# Mutations in a nanobody directed at an HPr family phosphocarrier protein

The site studied on this HPr family phosphocarrier protein from Eubacteriales mixes nonpolar helical side chains with charged residues and polar loops. The chemical problem for a binder was to exclude water from such a surface without leaving charges or hydrogen-bonding groups unpartnered.

Target sequence: MLEFKVLLNMIEDAKKFVSIASKYNMDIIARNPKSIYEVDASSIMGMFSLDLSDPIIITTNNDELGRKFKTEVKKYIVH

Starting nanobody sequence: QVQLQESGGGLVQAGGSLRLSCAASGTNFIIIYAGWYRQAPGKERELVASINIGGSTDYADSVKGRFTISRDNAKNTVYLQMNSLKPEDTAVYYCAVLVVDSRNPSTYYEYWGQGTQVTVSS

The predicted pose of the binder on its target:
């Protein structure tokens, strides 16, 4: 299980992130910190239901595909 | 299809207020993100304010505390309340929305308004 934070506060970033996430055959889950509300990162409606003005937490359930995904979205990753 | 109608621009003195409206019309759509952008002559278009389906907002540093974005979901309308206007706020303001098809929410589209001129005189 991989976990990392991304910042998607521009509409084009969020759209691109969802597009990339949709290419992977695995669960990619997004949530705001300190929230139990989780959404599918491949769902544009789900992602825009989050507060995207701050970093959000990404969790993947496949380490091999998750590392590839993390590399592809590296420009959005924050600490 | 969705069509956007912007209104509320014009000429105002510094310190004044304007309220921009962006009304979306059509069938079978849900607005999941809306933003107001502006472009002054010789400058790149910049995000001014945004609001998503959950109600979360974001603002450019230059407008924080003066501008407020809001939405009326019943009217499919997005507003930008602009207070304490400065000559530096002079630009063409554009409404942009990201919508999903309510019958197939994995399909989404981006629409832009035609722009409305805001001119703030000193």
């Amino acid at each position: 299980m991989l976990e990392f934070k991304v910042l998607l506060n521009m509409i084009e970033d969020a759209k691109k992130f969802v597009s990339i996430a949709s290419k992977y055959n695995m669960d990619i889950i997004a949530r705001n910190p300190k929230s139990i509300y989780e959404v599918d990162a491949s769902s544009i409606m789900g992602m825009f239901s989050l507060d995207l003005s701050d970093p959000i937490i990404i969790t993947t359930n496949n380490d091999e595909l998750g590392r590839k995904f993390k590399t592809e979205v590296k420009k959005y990753i924050v600490h | 299809q969705v069509q956007l109608q912007e209104s509320g621009g014009g000429l105002v003195q510094a310190g004044g207020s304007l309220r921009l409206s962006c009304a979306a019309s059509g069938t079978n759509f849900i607005i999941i993100y809306a933003g107001w952008y502006r472009q002054a002559p010789g400058k790149e278009r910049e995000l001014v304010a945004s609001i998503n389906i959950g109600g979360s907002t974001d603002y450019a540093d230059s407008v924080k505390g003066r501008f407020t974005i809001s939405r009326d979901n019943a009217k499919n309308t997005v507003y930008l309340q602009m207070n304490s206007l400065k000559p530096e706020d002079t630009a063409v303001y554009y409404c942009a929305v990201l919508v999903v098809d309510s019958r197939n929410p994995s399909t989404y589209y981006e629409y832009w308004g035609q722009g409305t001129q805001v001119t703030v005189s000193s």

Structures and mutational effects alike were inferred from computational prediction, and none was measured. Numbering is sequential along each chain, not by an antibody scheme. Each mutant was made from, and compared with, the working design, the best sequence up to that point. The starting nanobody could not be placed reliably on the target.

## CDR2 and CDR3

The first mutant combined Asn52 to Ile, Leu98 to Gln and Glu110 to His, and its modelled interaction was weaker. It removed a polar group from CDR2, and a nonpolar side chain and a negative charge from CDR3. With neither complex reliably defined, contacts could not explain the loss.

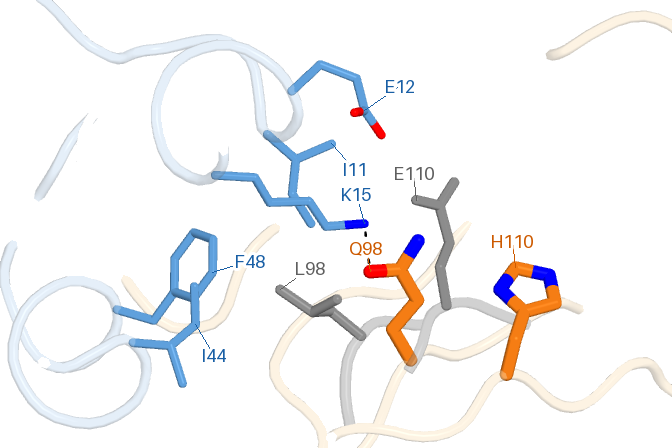
Leu98 to Gln and Glu110 to His near target Ile11, Glu12, Lys15 and Phe48, with old side chains gray, new ones orange and target residues blue. Throughout, dashed lines are the polar contacts of just the one model drawn; the text goes by what most predictions agree on, which may be fewer bonds.

Leu98 to Arg, made alone, also weakened the modelled interaction. Placement remained uncertain, so a dislike of charge here was only a tentative inference.

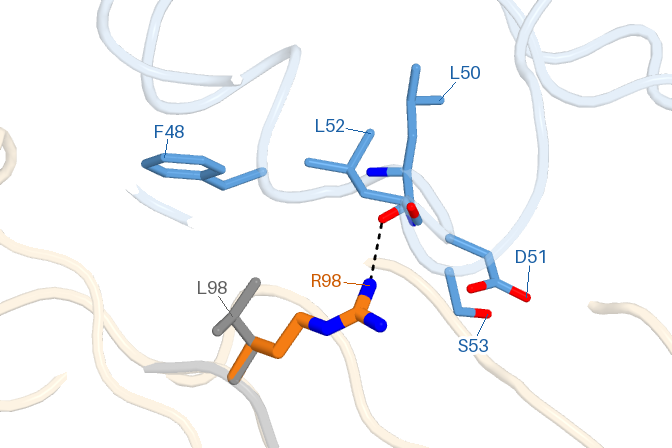
Leu98 to Arg, with the old binder laid onto the new pose, near target Phe48, Leu50 and Asp51.

Combining Ile53 to Thr, Gly54 to Phe, Ser56 to Asn and Leu98 to Gly gave a weaker modelled interaction. Bulk was added to CDR2 and removed from CDR3, but no dependable geometry emerged to show which mattered.

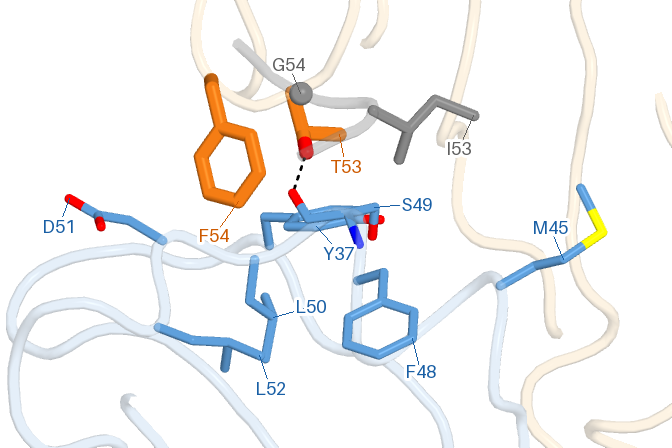
Gly54 to Phe and Ile53 to Thr near target Met45, Phe48 and Ser49.

With Glu110 to Asp, the modelled interaction became stronger, and this mutant became the working design. The complex was now well defined: Asp110 formed a salt bridge with target Lys15, although it also lay near the like-charged Glu12. Aspartate keeps the charge on a side chain one carbon shorter, which may have held it more favorably between these neighbors.

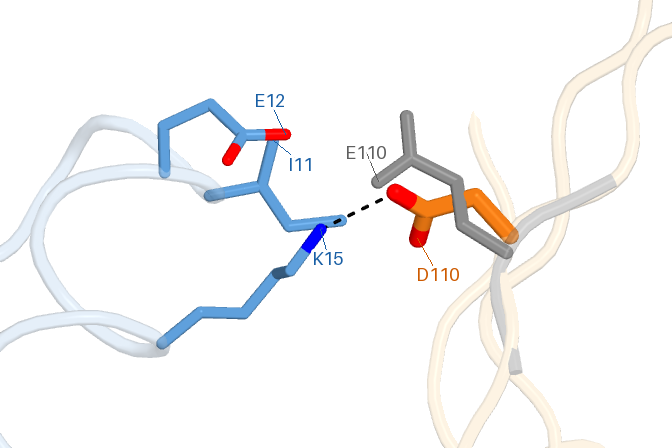
Glu110 to Asp beside target Ile11, Glu12 and Lys15.

## The surface around target Met45 and Phe48

Ile53 to Ser weakened the modelled interaction. Isoleucine had rested against target Met45 and Ser49, whereas the small, polar serine made no consistent contact. The nanobody shifted, bringing its framework Tyr37 against target Met10 and its Leu47 against Asn9 and Ser53. Meanwhile binder Ile30 left Met45, and Ile32 left Ile44 and Phe48, suggesting that Ile53 had helped seat the neighboring loop.

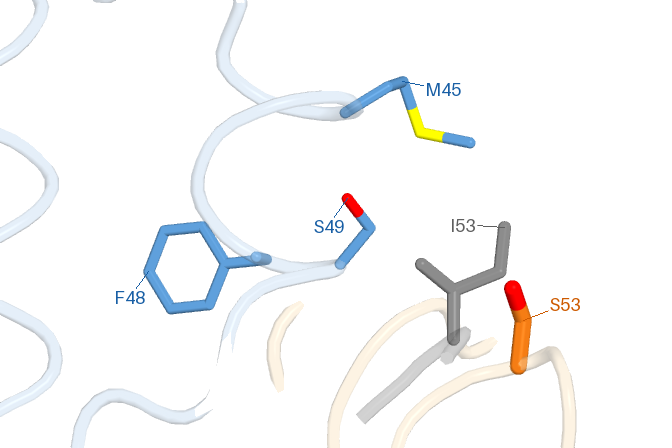
Ile53 to Ser beside target Met45, Phe48 and Ser49.

The modelled interaction was far weaker after Ile32 to Leu. This CDR1 isoleucine had lain against target Ile44, Met45 and Phe48, and with leucine the nanobody could no longer be placed reliably. The two residues are isomers, so the position of the branch probably mattered more than hydrophobicity alone.

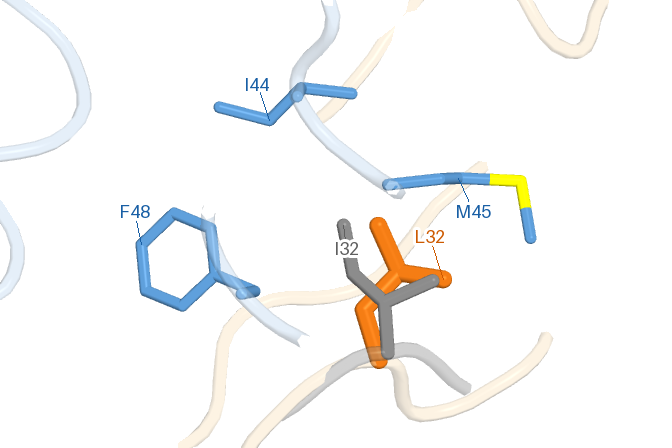
Ile32 to Leu beside target Ile44, Met45 and Phe48.

A mutant carrying Ile30 to Gln, Ile32 to Phe, Leu98 to Phe and Tyr108 to His showed a much weaker modelled interaction. All the original residues had touched the target's helices, including Leu98 at Ile11, Lys15 and Phe48, and Tyr108 at Lys15 and Ile44. The new arrangement was uncertain. The added rings may have crowded this surface, but their effects were inseparable from the polar substitutions.

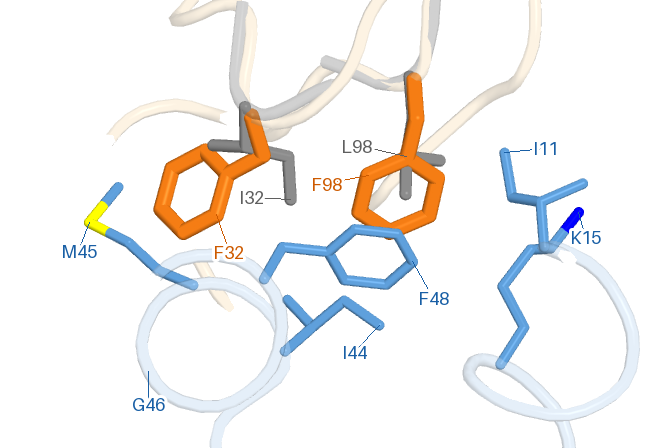
Leu98 to Phe and Ile32 to Phe, laid onto the earlier design's pose, near target Ile11, Ile44, Met45 and Phe48.

Gly54 to Ala sharply weakened the modelled interaction. Glycine had only grazed target Phe48 and Ser49, yet one added methyl group left the complex ill defined. Either space was tight or CDR2 needed a backbone conformation that glycine adopts more readily.

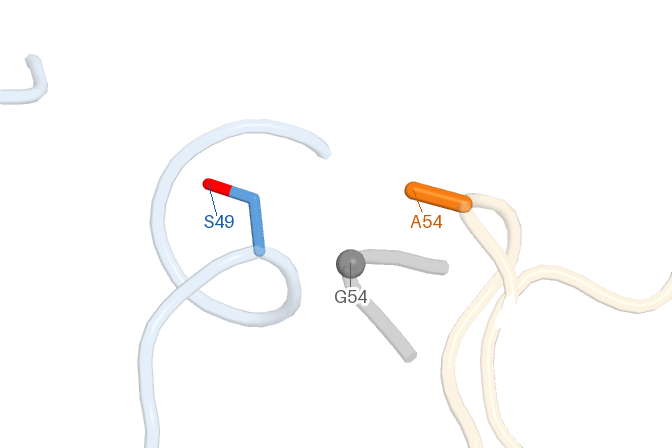
Gly54 to Ala beside target Ser49.

Together, Ile30 to Leu, Ile53 to Val and Gly54 to Ser made the modelled interaction weaker. Both isoleucines had contacted target Met45, and the mutant had no dependable placement. The result agreed with a preference for glycine at binder position 54, without isolating it.

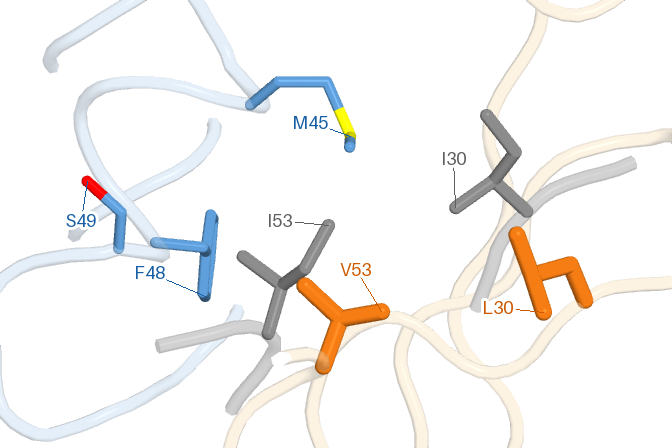
Ile53 to Val and Ile30 to Leu near target Met45, Phe48 and Ser49.

## The loop from target Leu50 to Ser53 and the adjoining helices

A much weaker modelled interaction followed Asn52 to Arg, Asp58 to Ser, Leu98 to Gln and Asp110 to Leu. Asn52 had hydrogen-bonded to the backbone of target Phe48 and Leu50, and Asp58 had touched Ser53. Arginine is much longer than asparagine, and leucine cannot form a salt bridge with target Lys15. Either change could have contributed to the loss of a defined complex, as could the other two.

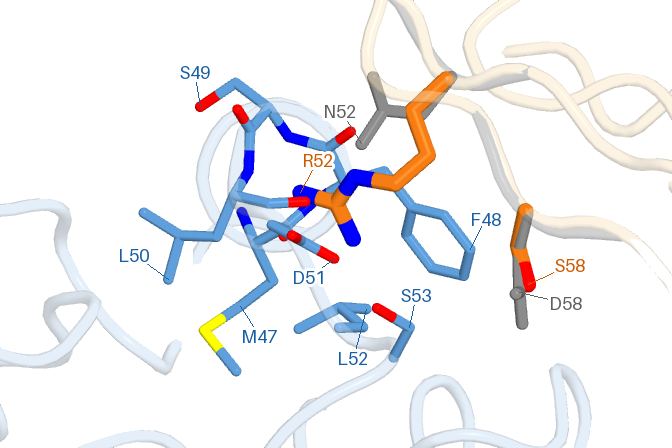
Asn52 to Arg and Asp58 to Ser, laid onto the earlier design's pose, near target Phe48, Leu50, Asp51 and Ser53.

Asn52 to Thr, Ile53 to Val, Leu98 to Phe and Tyr108 to Leu jointly weakened the modelled interaction. Placement was again unreliable. Threonine may have been too short to reproduce the asparagine's hydrogen bonds, while the other mutations reshaped contacts with target Met45, Lys15 and Ile44.

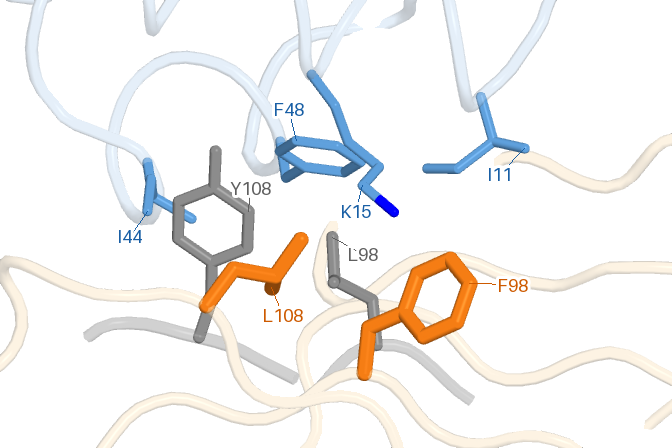
Leu98 to Phe and Tyr108 to Leu near target Ile11, Lys15, Ile44 and Phe48.

With Asn52 to Gly, Ile53 to Tyr and Leu98 to Tyr, the modelled interaction became far weaker. The hydrogen-bonding amide was gone, and rings replaced aliphatic side chains that had met target Met45 and Phe48. No trustworthy arrangement remained to distinguish these effects.

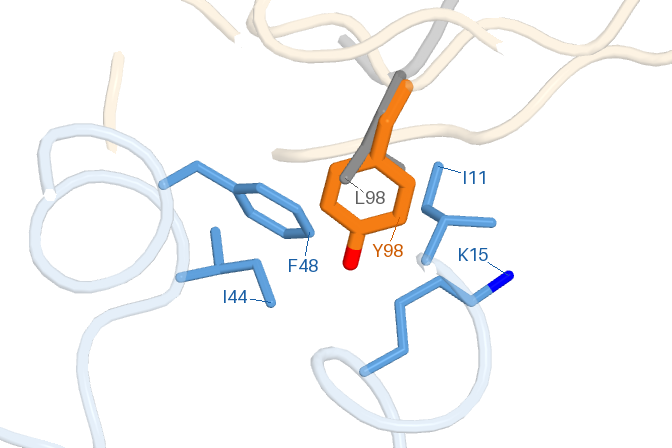
Leu98 to Tyr near target Ile11, Lys15, Ile44 and Phe48.

With Tyr33 to Phe, Ser56 to Ile, Ala96 to Gly and Leu98 to Met, the modelled interaction became stronger, and all four were carried forward. Phe33 retained the tyrosine's contacts with target Ile11 and Phe48, and Ile56 touched Asp51 as serine had. Neither residue at position 96 consistently reached the target. Met98 kept leucine's partners and added Ile44, while binder Ile30 lost contact with Met45. Flexible methionine may have fitted the nonpolar surface better, although no mutation was tested separately.

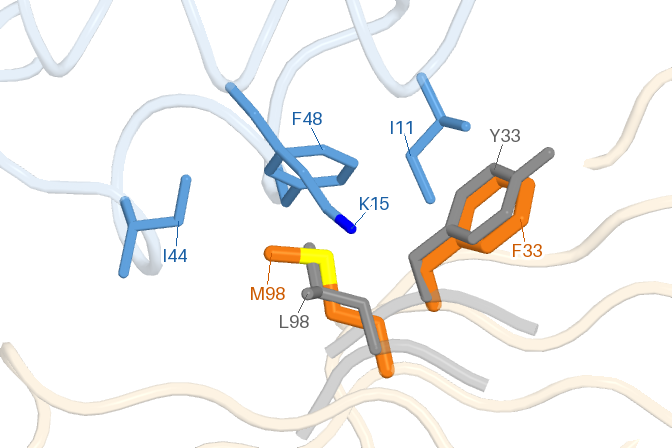
Leu98 to Met and Tyr33 to Phe near target Ile11, Lys15, Ile44 and Phe48.

## CDR3 at the helices and the framework edge

Asp58 to Pro, Pro105 to Phe and Tyr108 to Gly greatly strengthened the modelled interaction, giving a new working design. Binder Asp58 had by now only brushed target Ser53, whereas Pro58 sat against both Asp51 and Ser53, with no negative charge to oppose Asp51. Phe105 lay against Met45, which the proline had scarcely reached. Gly108 gave up most of the tyrosine's contact with Lys15 and Ile44.

Elsewhere, binder Phe33 reached target Leu52, and Tyr37 met Met10 and hydrogen-bonded to the Asn9 backbone. Binder Asn52 lost its packing with Phe48 and its bond to Leu50, and Ile53 left Ser49. The gain may therefore have reflected a reseating of the whole interface.

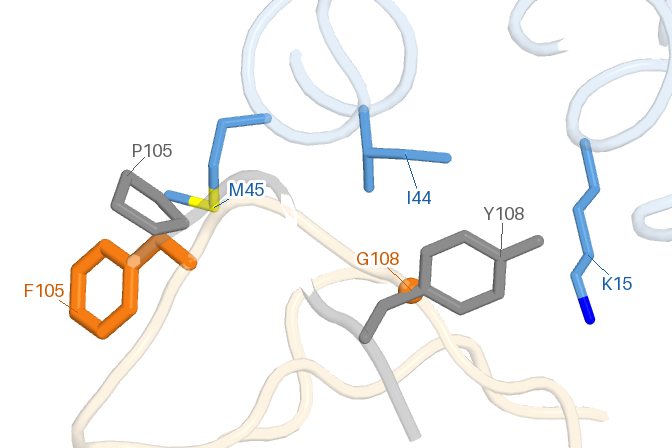
Tyr108 to Gly and Pro105 to Phe near target Lys15, Ile44 and Met45.

The modelled interaction weakened greatly with Phe33 to Tyr, Asn104 to Asp, Gly108 to Tyr and Asp110 to Glu. Tyr33 lacked the contact with target Leu52, Tyr108 pressed against Ile44, and position 104 stayed out of steady contact. Binder Ile32, Tyr37 and Val100 lost Phe48, Ile11 and Met45, respectively. Glu110 still formed the salt bridge with Lys15, so that pairing alone did not ensure a favorable prediction.

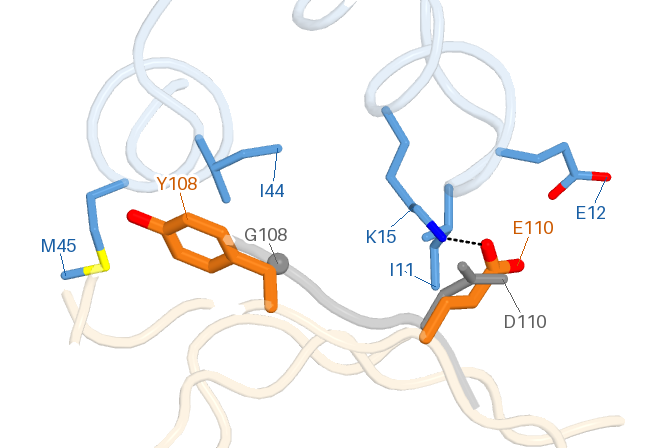
Asp110 to Glu and Gly108 to Tyr near target Ile11, Glu12, Lys15 and Ile44.

Pro58 to Tyr, Phe105 to Tyr and Gly108 to Tyr produced a far weaker modelled interaction. Tyr58 no longer held target Asp51 and Ser53, although Tyr105 kept Met45 and Tyr108 touched Ile44. The earlier contacts of binder Asn52 and Ile53 returned, while Phe33 left Leu52 and Tyr37 left Asn9 and Met10. Bulk at position 108 may have opposed the newer seating, but it was never varied alone.

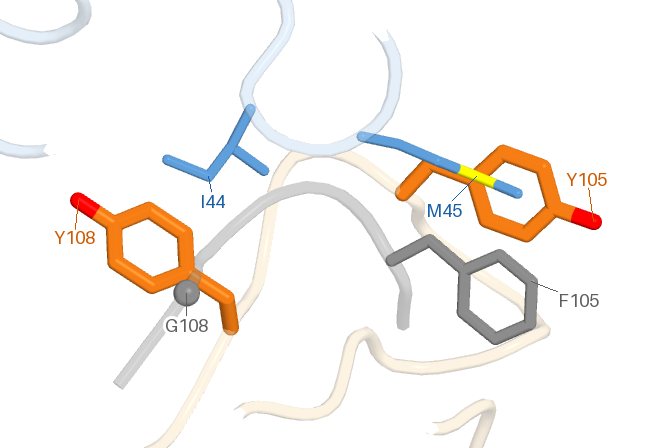
Phe105 to Tyr and Gly108 to Tyr beside target Ile44 and Met45.

Ile32 to Thr, Phe33 to Trp and Pro58 to Arg also left the modelled interaction much weaker. Ile32 and Phe33 had flanked target Phe48, and Pro58 had met Asp51 and Ser53. Added polarity, a larger ring or the long charged side chain could each have disturbed the complex, which was no longer reliably defined.

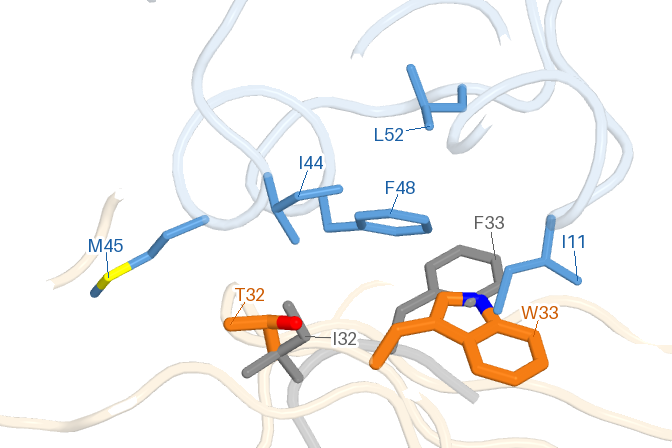
Phe33 to Trp and Ile32 to Thr near target Ile11, Met45, Phe48 and Leu52.

## The interface as a whole

The best design carried Tyr33 to Phe, Ser56 to Ile, Asp58 to Pro, Ala96 to Gly, Leu98 to Met, Pro105 to Phe, Tyr108 to Gly and Glu110 to Asp. Its modelled interaction was far stronger than that of the starting nanobody, and its interface was confidently predicted.

Final sequence: QVQLQESGGGLVQAGGSLRLSCAASGTNFIIIFAGWYRQAPGKERELVASINIGGITPYADSVKGRFTISRDNAKNTVYLQMNSLKPEDTAVYYCGVMVVDSRNFSTGYDYWGQGTQVTVSS

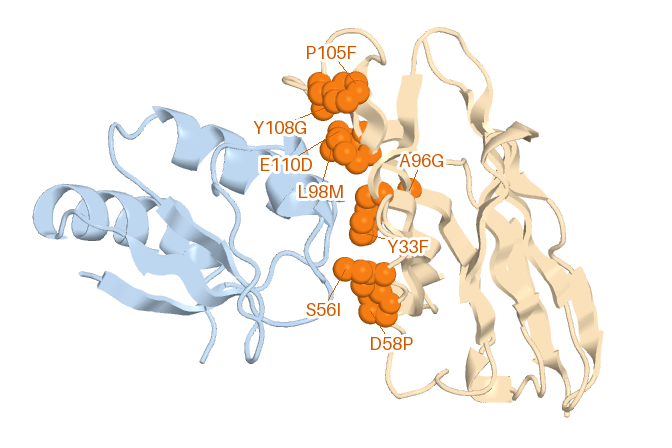
The final complex, with the target pale blue, the binder pale orange and side chains that differ from the start as orange spheres.

The predictions favored closely fitted nonpolar side chains over the target's helices: binder Ile32, Phe33 and Met98 around Phe48, and Ile32, Val100 and Phe105 at Met45. The framework extended this surface, with Tyr37 and Arg45 at target Met10, Trp112 at Ile11 and Leu47 at Ser53. Compact, uncharged Pro58 suited the target's loop at Asp51.

Polar contacts were favored around this core. Binder Asp110 paired with target Lys15, Asn52 hydrogen-bonded to the backbone of Phe48 and Ser49, Tyr37 to that of Asn9, and Trp112 to Glu12.

Single mutations argued most directly for aspartate over glutamate at binder position 110, and against leucine at 32, serine at 53 and alanine at 54. Less certainly, because the evidence came from combined mutations, the predictions favored keeping Asn52 and Gly108 and avoiding aromatic or strongly polar side chains at position 98.